A minibinder for the copper resistance protein NlpE

The target was the copper resistance protein NlpE of Chitinophaga lutea.

Target sequence, possibly a single domain: MTCLLASLQAHAQEGGTPYLYKGTVDGKLPVTMFLHAVPSECSGEMIYQGIYRYDKTAEPDNWLLLNIDHNGKNQFVMVETGFSGVLVLRKVGDTLTGIWLHPDGQKQMKVELKKKPVTEGQAEKYMNELDAANERDHDC

Starting minibinder, the first reference: MNEEFRKQKKFIKNLLKQVRPNIPSEDSQWTLEKIFKRAIYAMSNKFGIKFTDKELEALAKLVK

Modelled complex:
């Protein structure tokens, strides 16, 4: 039953859809962002969880957990936990573009990300990082 | 006029001011409201700030 095998893979995606983005902050600081979107039980609207990191940091596990709001269309507000930075991003096709804001309101940097293919193995690795980041942040 | 509140209000005001020119007008209100709510939550839960009802009303006026 070829349809059933495809349905088993779709069931893994029903637990959420992974998205991988790579690009830059400030035009030169490479970043990787991983998003996981799950439909809401009540409304069917997508609820996003995510992490991102600066790829060239000295600290290898420098994933930042994002609190994500999505307007059901193409606008995102993503806040680093601890309120250390705010991303205001707009999705256009396979891109997320916008700004990163320092929370003091005095500095902003351009953000340009492009969607990348993500394999099942990569998605699993990023999901492990997302789960680890949630564990470190503690439930409040 | 509380100096701590004035600083907190200016912080939020500056944050919202930087956002407005970076979003289309049709998404402006939604975006500003989300950032405002996240900032208030962080000030309350992360920094232990307790706002009076009057202060919250004054802060809410920043989101227009």
């Amino acid at each position: 039953m070829t349809c059933l095998l495809a349905s088993l893979q779709a069931h893994a995606q029903e637990g959420g859809t992974p998205y991988l983005y790579k690009g830059t902050v400030d035009g030169k600081l490479p970043v990787t962002m991983f998003l996981h979107a799950v439909p809401s039980e009540c409304s069917g609207e997508m609820i996003y969880q995510g992490i991102y990191r600066y790829d060239k940091t000295a600290e290898p596990d420098n994933w930042l957990l994002l609190n994500i709001d999505h307007n059901g269309k193409n606008q995102f507000v993503m806040v680093e936990t601890g309120f250390s930075g705010v991303l205001v991003l707009r999705k256009v096709g396979d891109t997320l573009t916008g700004i990163w804001l320092h929370p003091d309101g005095q500095k902003q940097m351009k953000v340009e990300l492009k969607k990348k293919p993500v394999t099942e193995g990569q998605a699993e690795k990023y999901m492990n990082e997302l789960d680890a980041a949630n564990e470190r942040d503690h439930d409040c | 006029m509380n100096e701590e509140f004035r600083k907190q209000k200016k912080f939020i005001k500056n944050l919202l001011k930087q956002v407005r020119p970076n979003i289309p007008s049709e998404d402006s209100q939604w975006t500003l409201e989300k950032i405002f709510k996240r900032a208030i939550y962080a000030m309350s839960n992360k920094f232990g700030i307790k706002f009076t009802d009057k202060e919250l009303e004054a802060l809410a006026k920043l989101v227009k």

Every structure and binding outcome described here was computed rather than measured.

The first variant was p.Val19Asn + p.Tyr41Phe. Val19, in binder helix 1, grazed target Val88 and Leu101, while Tyr41, in helix 2, had no steady contact. Predicted binding was severely impaired. The variant could not be placed reliably on the target, so its contacts were unknown. A polar amide may have suited the hydrophobic surroundings of position 19 poorly.

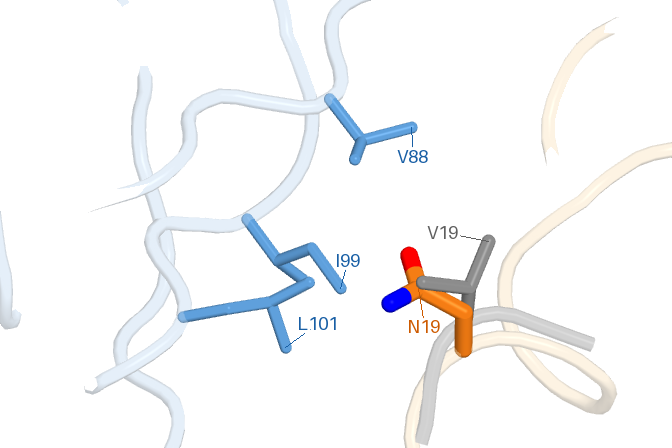
The p.Val19Asn edit, with the old side chain gray, the new one orange, and target Val88, Ile99 and Leu101 blue. Here and below, any dashes link polar atoms that lie close in one sampled model; the text follows the consensus of the predictions, so the two can differ.

In p.Pro24Glu + p.Glu26Met, both edits faced target Arg90: the binder's loop proline rested against it, and Glu26 of helix 2 formed a salt bridge with it. This binder was expected to grip less firmly than the reference. Glu24 paired with the arginine, but Met26 found no partner and binder Asp27 lost its own bridge. One new ion pair apparently did not repay those given up.

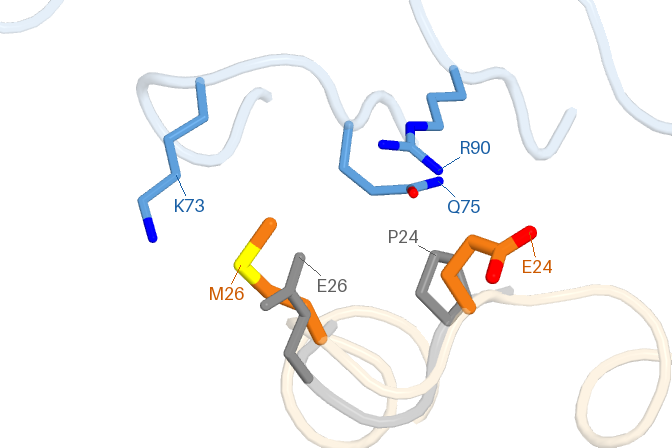
The p.Pro24Glu + p.Glu26Met edits with target Lys73, Gln75 and Arg90.

Next came p.Trp30Phe + p.Thr31Val in helix 2. Trp30 lay across target Asp69, His70, Asn71, Gln75 and Val77, and Thr31 brushed target Gln75, Val77 and Val88. The modelled interface was about as good as that of the reference. Phe30 no longer reached target Val77, whereas Val31 packed against the residues that threonine had only brushed. The gain may have offset the smaller ring.

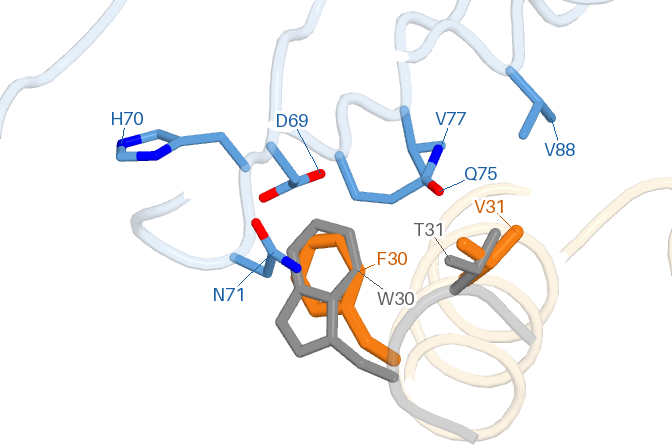
The p.Trp30Phe + p.Thr31Val edits with target His70, Gln75, Val77 and Val88.

The variant p.Asn14Gly + p.Phe47Ser replaced a helix 1 asparagine lying against target Gly105 and a helix 2 phenylalanine with no steady contact. It was predicted to enhance affinity and became the reference, with both edits carried forward. Gly14 only grazed target Gly105 and Ser47 made no lasting contact, but binder Leu15 now reached that target glycine, and binder Gln18 gained a hydrogen bond to target Gln108. Removing a side chain may have let helix 1 settle against the target loop, although neither edit was tested alone.

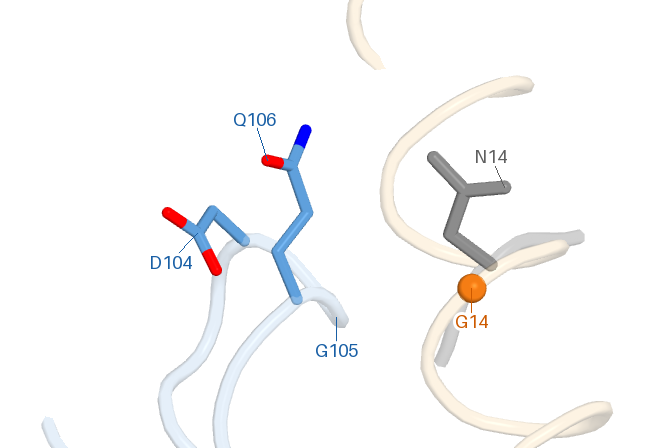
The p.Asn14Gly edit with target Asp104, Gly105 and Gln106.

In p.Pro21Ala + p.Arg38Gly, the helix 1 proline had no target partner, whereas Arg38 of helix 2 formed a salt bridge with target Asp69 and leaned on Asn67 and Val79. The pair shifted computed binding very unfavorably. Ala21 remained out of contact, Gly38 scarcely reached target Val79 and Phe83, and binder Gln18 lost its bond to target Gln108. Loss of the ion pair was a likely cause, perhaps compounded by glycine's tendency to loosen a helix.

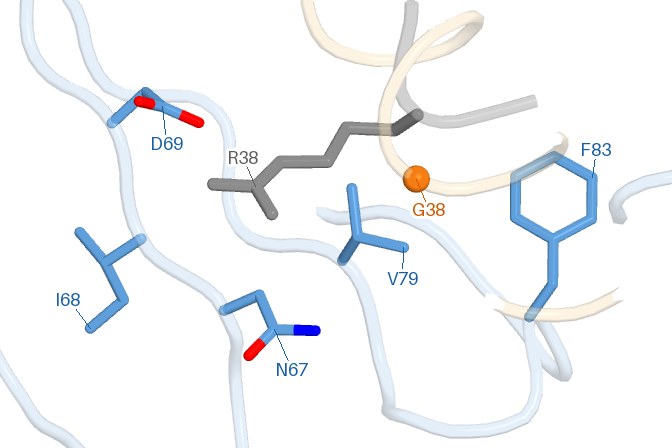
The p.Arg38Gly edit with target Asn67, Asp69, Val79 and Phe83.

The variant p.Ile23Val + p.Arg38Asn changed the same arginine and a loop isoleucine that lightly touched target Gln75 and Val88. Predicted binding was impaired. Val23 packed against target Gln75, while Asn38 hydrogen-bonded to target Asn67 and kept contact with Val79. The short, neutral amide left target Asp69 without its salt bridge, which probably outweighed the new bond.

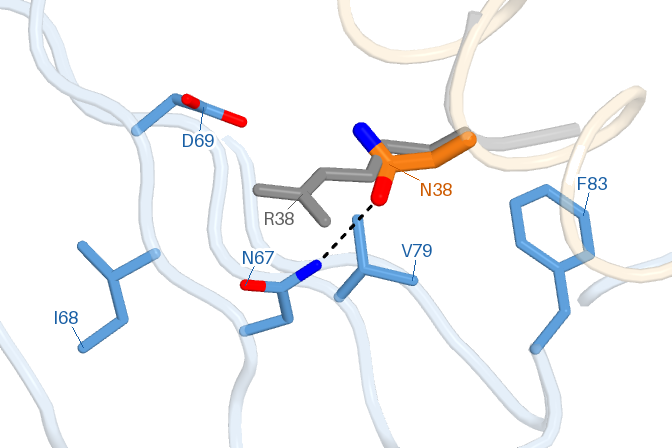
The p.Arg38Asn edit with target Asn67, Asp69 and Val79.

In p.Leu15Trp + p.Arg38Leu, the bridging arginine was replaced along with a helix 1 leucine nestled among target Phe83, Leu101, Pro103 and Gly105. The modelled grip was far weaker than that of the reference. Trp15 spread onto target Val86 and Asp104 and bonded to the Pro103 backbone, while Leu38 lay against target Asn67, Ile68, Val77 and Val79. However, the arginine's bridge was gone, and binder Gln18 lost its hold on target Leu101 and Gln108. The bulky indole may have gained its contacts by displacing its neighbors.

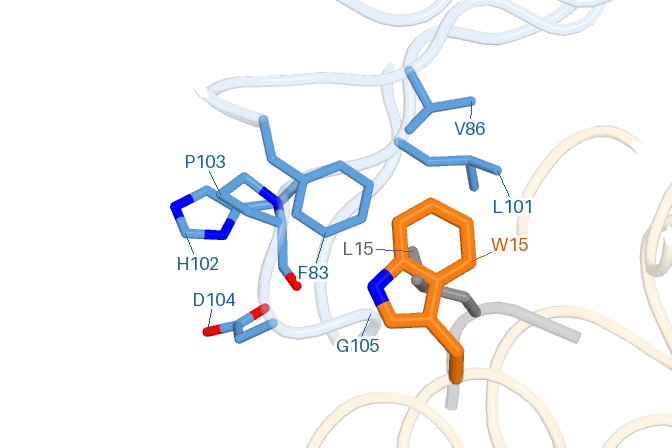
The p.Leu15Trp edit with target Phe83, Val86, Leu101 and Pro103.

The variant p.Lys10Tyr + p.Ala39Val altered a helix 1 lysine with no steady contact and a helix 2 alanine resting on target Phe83. Its predicted interface was worse than that of the reference. Tyr10 found no partner and Val39 still met the same ring, so the contacts did not explain the result. Valine's lower helix propensity was one possible cause.

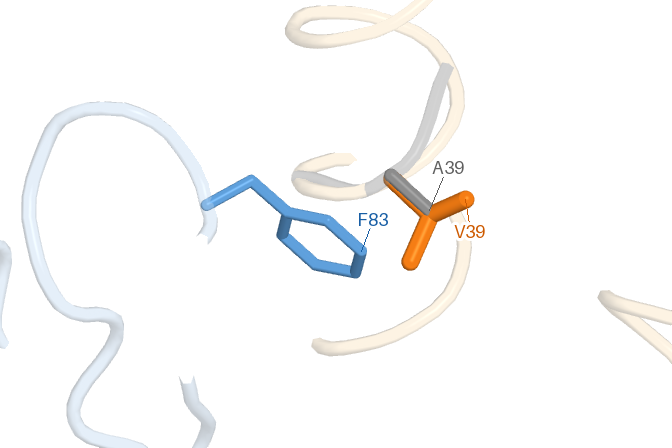
The p.Ala39Val edit with target Phe83.

Next was p.Gly14Gln + p.Pro24Met, at the glycine skimming target Gly105 and the loop proline against target Arg90. It was predicted to reduce affinity greatly. Gln14 packed against target Gly105, Met24 hardly touched the arginine, and binder Gln18 lost its bond to target Gln108. That bond had also been absent with Asn14, suggesting that a side chain here held helix 1 away, though losing proline's rigidity could also have mattered.

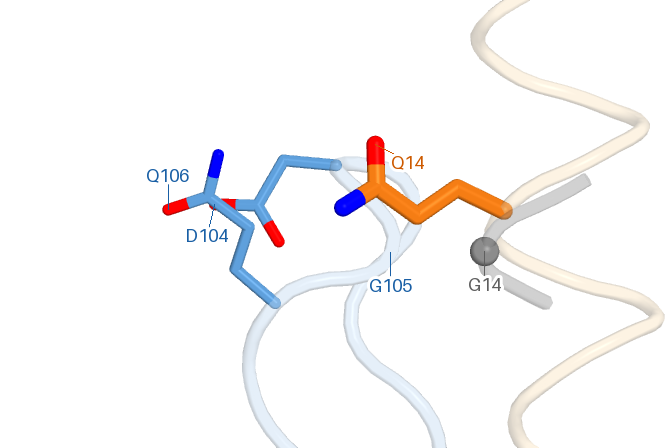
The p.Gly14Gln edit with target Asp104, Gly105 and Gln106.

In p.Gln18Arg + p.Trp30Phe, the helix 1 glutamine had touched target Leu101 and hydrogen-bonded to Gln108 and the Gly105 backbone, while the tryptophan covered target Asp69, His70, Asn71, Gln75 and Val77. Computed binding shifted sharply for the worse. Arg18 bonded to the backbone of target Gly105 and Gln106 but not to Gln108, and Phe30 again missed target Val77. Because Phe30 had been tolerated earlier, the arginine was the likelier cause, although Val31 was not present to compensate this time.

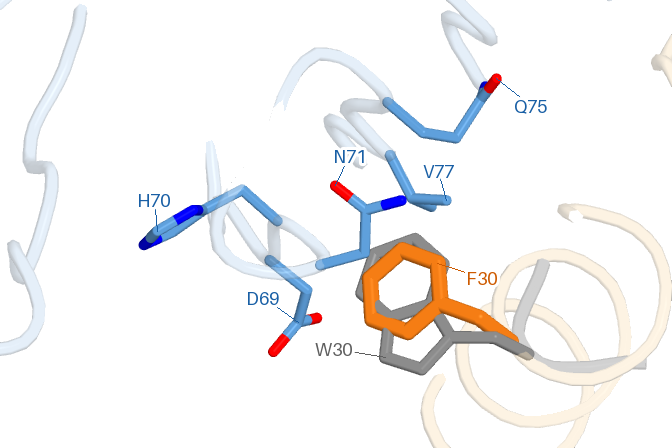
The p.Trp30Phe edit with target Asp69, His70, Asn71, Gln75 and Val77.

The variant p.Phe11Ile + p.Lys46Tyr changed a helix 1 phenylalanine against target Asp104 and a helix 2 lysine that had no steady contact in the reference. Predicted binding was improved, and both edits were carried into a new reference. Ile11 kept the contact with target Asp104, while Tyr46 lay against target Gly82 and hydrogen-bonded to its backbone. Glycine leaves the main chain accessible to a ring and its hydroxyl, which could explain the gain, but the isoleucine may also have contributed.

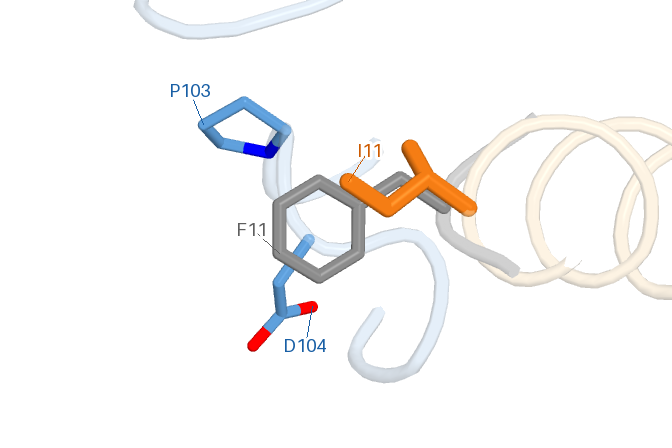
The p.Phe11Ile edit with target Pro103 and Asp104.

In p.Gln18Ile + p.Arg38Gly, the edits fell on the glutamine bonded to target Gly105 and Gln108 and the arginine paired with target Asp69. The binder was expected to hold less firmly than the reference. Ile18 packed against target Leu101, Gln106, Lys107 and Gln108 without hydrogen bonds, and Gly38 merely grazed target Val79. Binder Lys34 took up a bridge to target Asp69, but this and the added packing seemingly could not replace the original polar contacts.

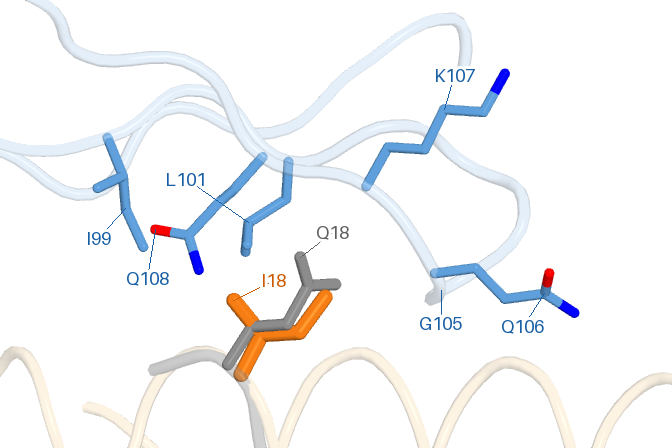
The p.Gln18Ile edit with target Leu101, Gly105 and Gln108.

The variant p.Arg38Gly + p.Ser47Gln removed the arginine spanning target Asp69 and Val79 and lengthened a helix 2 serine that had no partner. The computed interface was worse than that of the reference. Gln47 reached target Phe83 and binder Lys34 again bridged to target Asp69, but Gly38 left target Val79 almost untouched. This suggested that the arginine's value lay in its placement and packing as well as its charge.

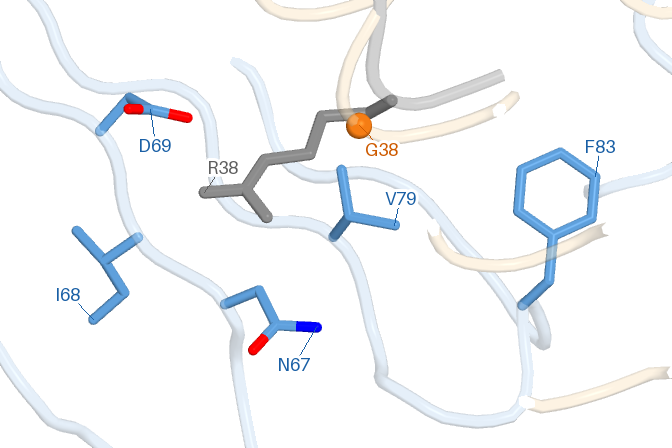
The p.Arg38Gly edit with target Asp69, Val79 and Phe83.

With p.Val19Ile + p.Ile35Val, a helix 1 valine on target Val88 grew by one carbon, and a helix 2 isoleucine on target Val77 shrank by one. Affinity was predicted to be roughly preserved, and the reference was retained. Both positions kept their partners, and Ile19 also reached target Leu101. This hydrophobic strand surface appeared to tolerate small changes in size between nonpolar side chains.

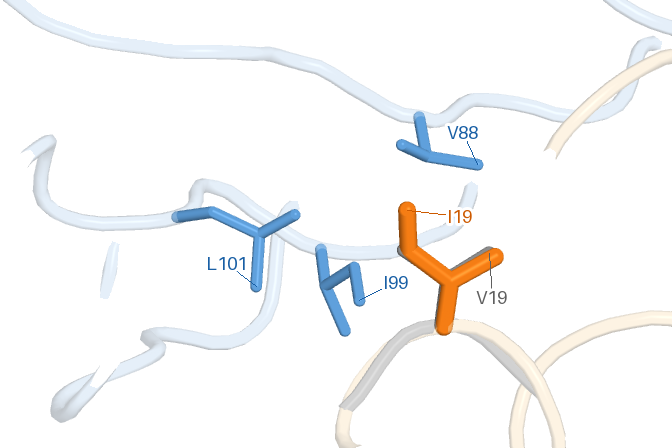
The p.Val19Ile edit with target Val88, Ile99 and Leu101.

The pair p.Trp30Phe + p.Thr31Val was then tried in the current reference, where Trp30 covered target Asp69, His70, Asn71 and Gln75, and Thr31 brushed target Gln75, Val77 and Val88. It left predicted binding about where it was and was not carried forward. Phe30 kept the tryptophan's partners and Val31 packed more closely, but binder Val19 and Ile35 lost contact with target Val88 and Val77, respectively. Packing seemed to have been redistributed rather than increased.

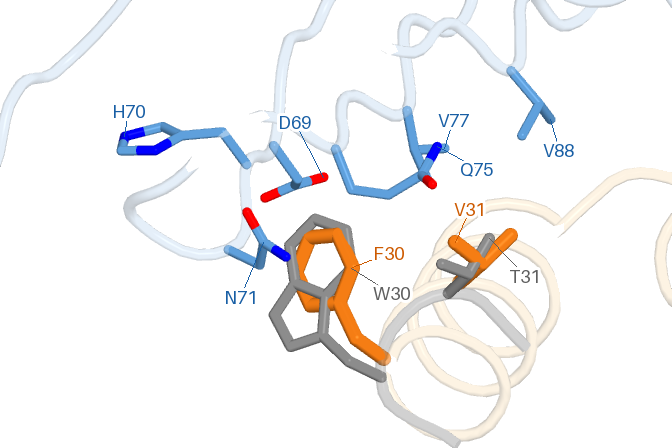
The p.Trp30Phe + p.Thr31Val edits with target Asp69, Gln75, Val77 and Val88.

The variant p.Asp27Asn + p.Arg38Gln exchanged two helix 2 charges for amides. Asp27 had bridged to target Arg90, bonded to Asn71 and touched Gln75, while Arg38 had bridged to target Asp69. Predicted binding was greatly impaired. Asn27 hydrogen-bonded to target Asn71, Asn74 and Gln75, and Gln38 to target Asp69, but both salt bridges were gone. Neutral hydrogen bonds were apparently poor substitutes opposite these charged residues.

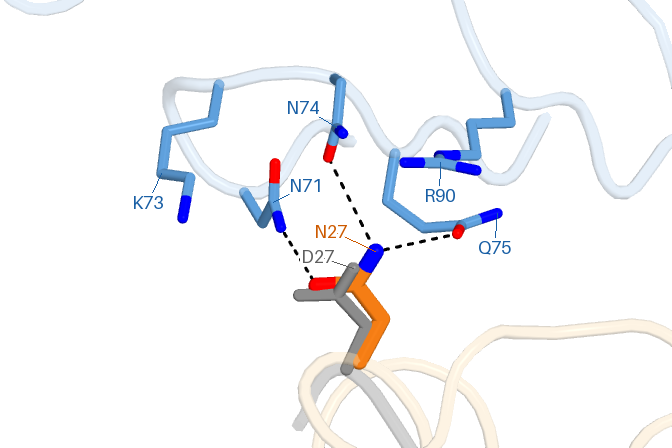
The p.Asp27Asn edit with target Asn71, Asn74, Gln75 and Arg90.

In p.Leu15Tyr + p.Arg38Asp, the leucine had touched target Phe83, Leu101 and Gly105, and the arginine target Asp69 and Val79. The binder was modelled as gripping less firmly than the reference. Tyr15 kept the leucine's partners and bonded to the backbone of target Pro103, while Asp38 placed a negative charge beside target Asp69. Repulsion plausibly outweighed the new bond, even with binder Lys34 bridging to that target aspartate, though the tyrosine's own effect was not isolated.

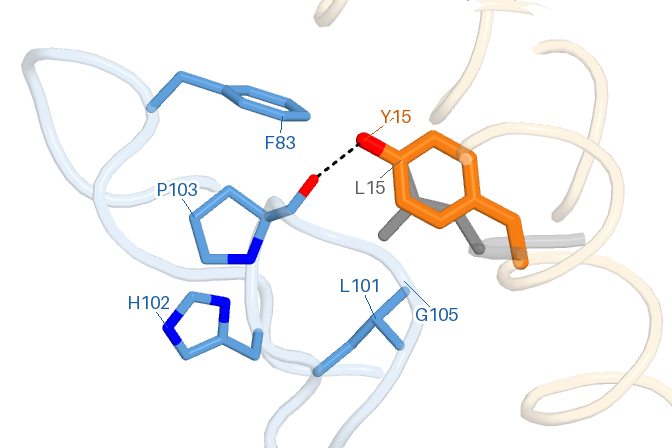
The p.Leu15Tyr edit with target Phe83, Leu101, Pro103 and Gly105.

The best design overall carried p.Phe11Ile + p.Asn14Gly + p.Lys46Tyr + p.Phe47Ser. Its interface was modelled with confidence, and it was predicted to bind far better than the starting design.

Final sequence: MNEEFRKQKKIIKGLLKQVRPNIPSEDSQWTLEKIFKRAIYAMSNYSGIKFTDKELEALAKLVK

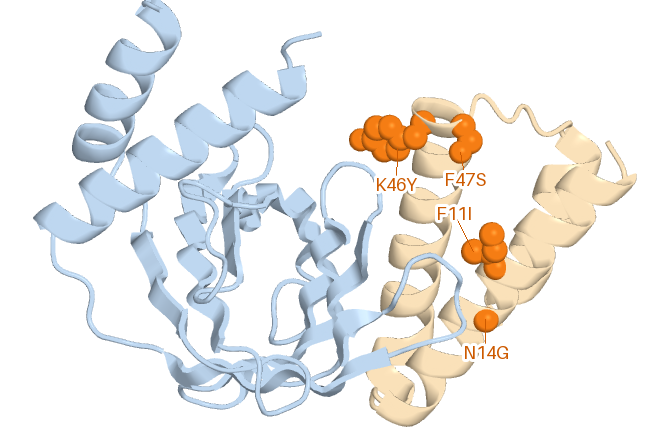
The final complex, with the target pale blue, the binder pale orange and side chains that differ from the start as orange spheres.

The predictions favored a binder that complemented the target's charges, with Asp27 opposite target Arg90 and Arg38 opposite target Asp69. Every variant lacking Arg38 fared worse, although each carried a second edit. They also favored Gln18 for its hydrogen bonds to target Gly105 and Gln108, an aromatic ring at position 30 over target Asp69 to Asn71, and medium-sized aliphatic residues at 15, 19 and 35 against target Phe83, Leu101, Val88 and Val77. Binder Pro24 rested on target Arg90, and Ala39 and Ala42 on target Phe83. The predicted gains came in pairs: Gly14 beside the target's Gly105 loop together with Ser47, and Tyr46 on target Gly82 together with Ile11.

On the same paired evidence, the predictions argued against neutralizing or relocating the salt bridges, placing an acid beside target Asp69, or introducing a polar residue at binder position 19 or a bulky ring at 15. Added contacts did not improve predicted binding when they came at the expense of the established ion pairs and hydrogen bonds.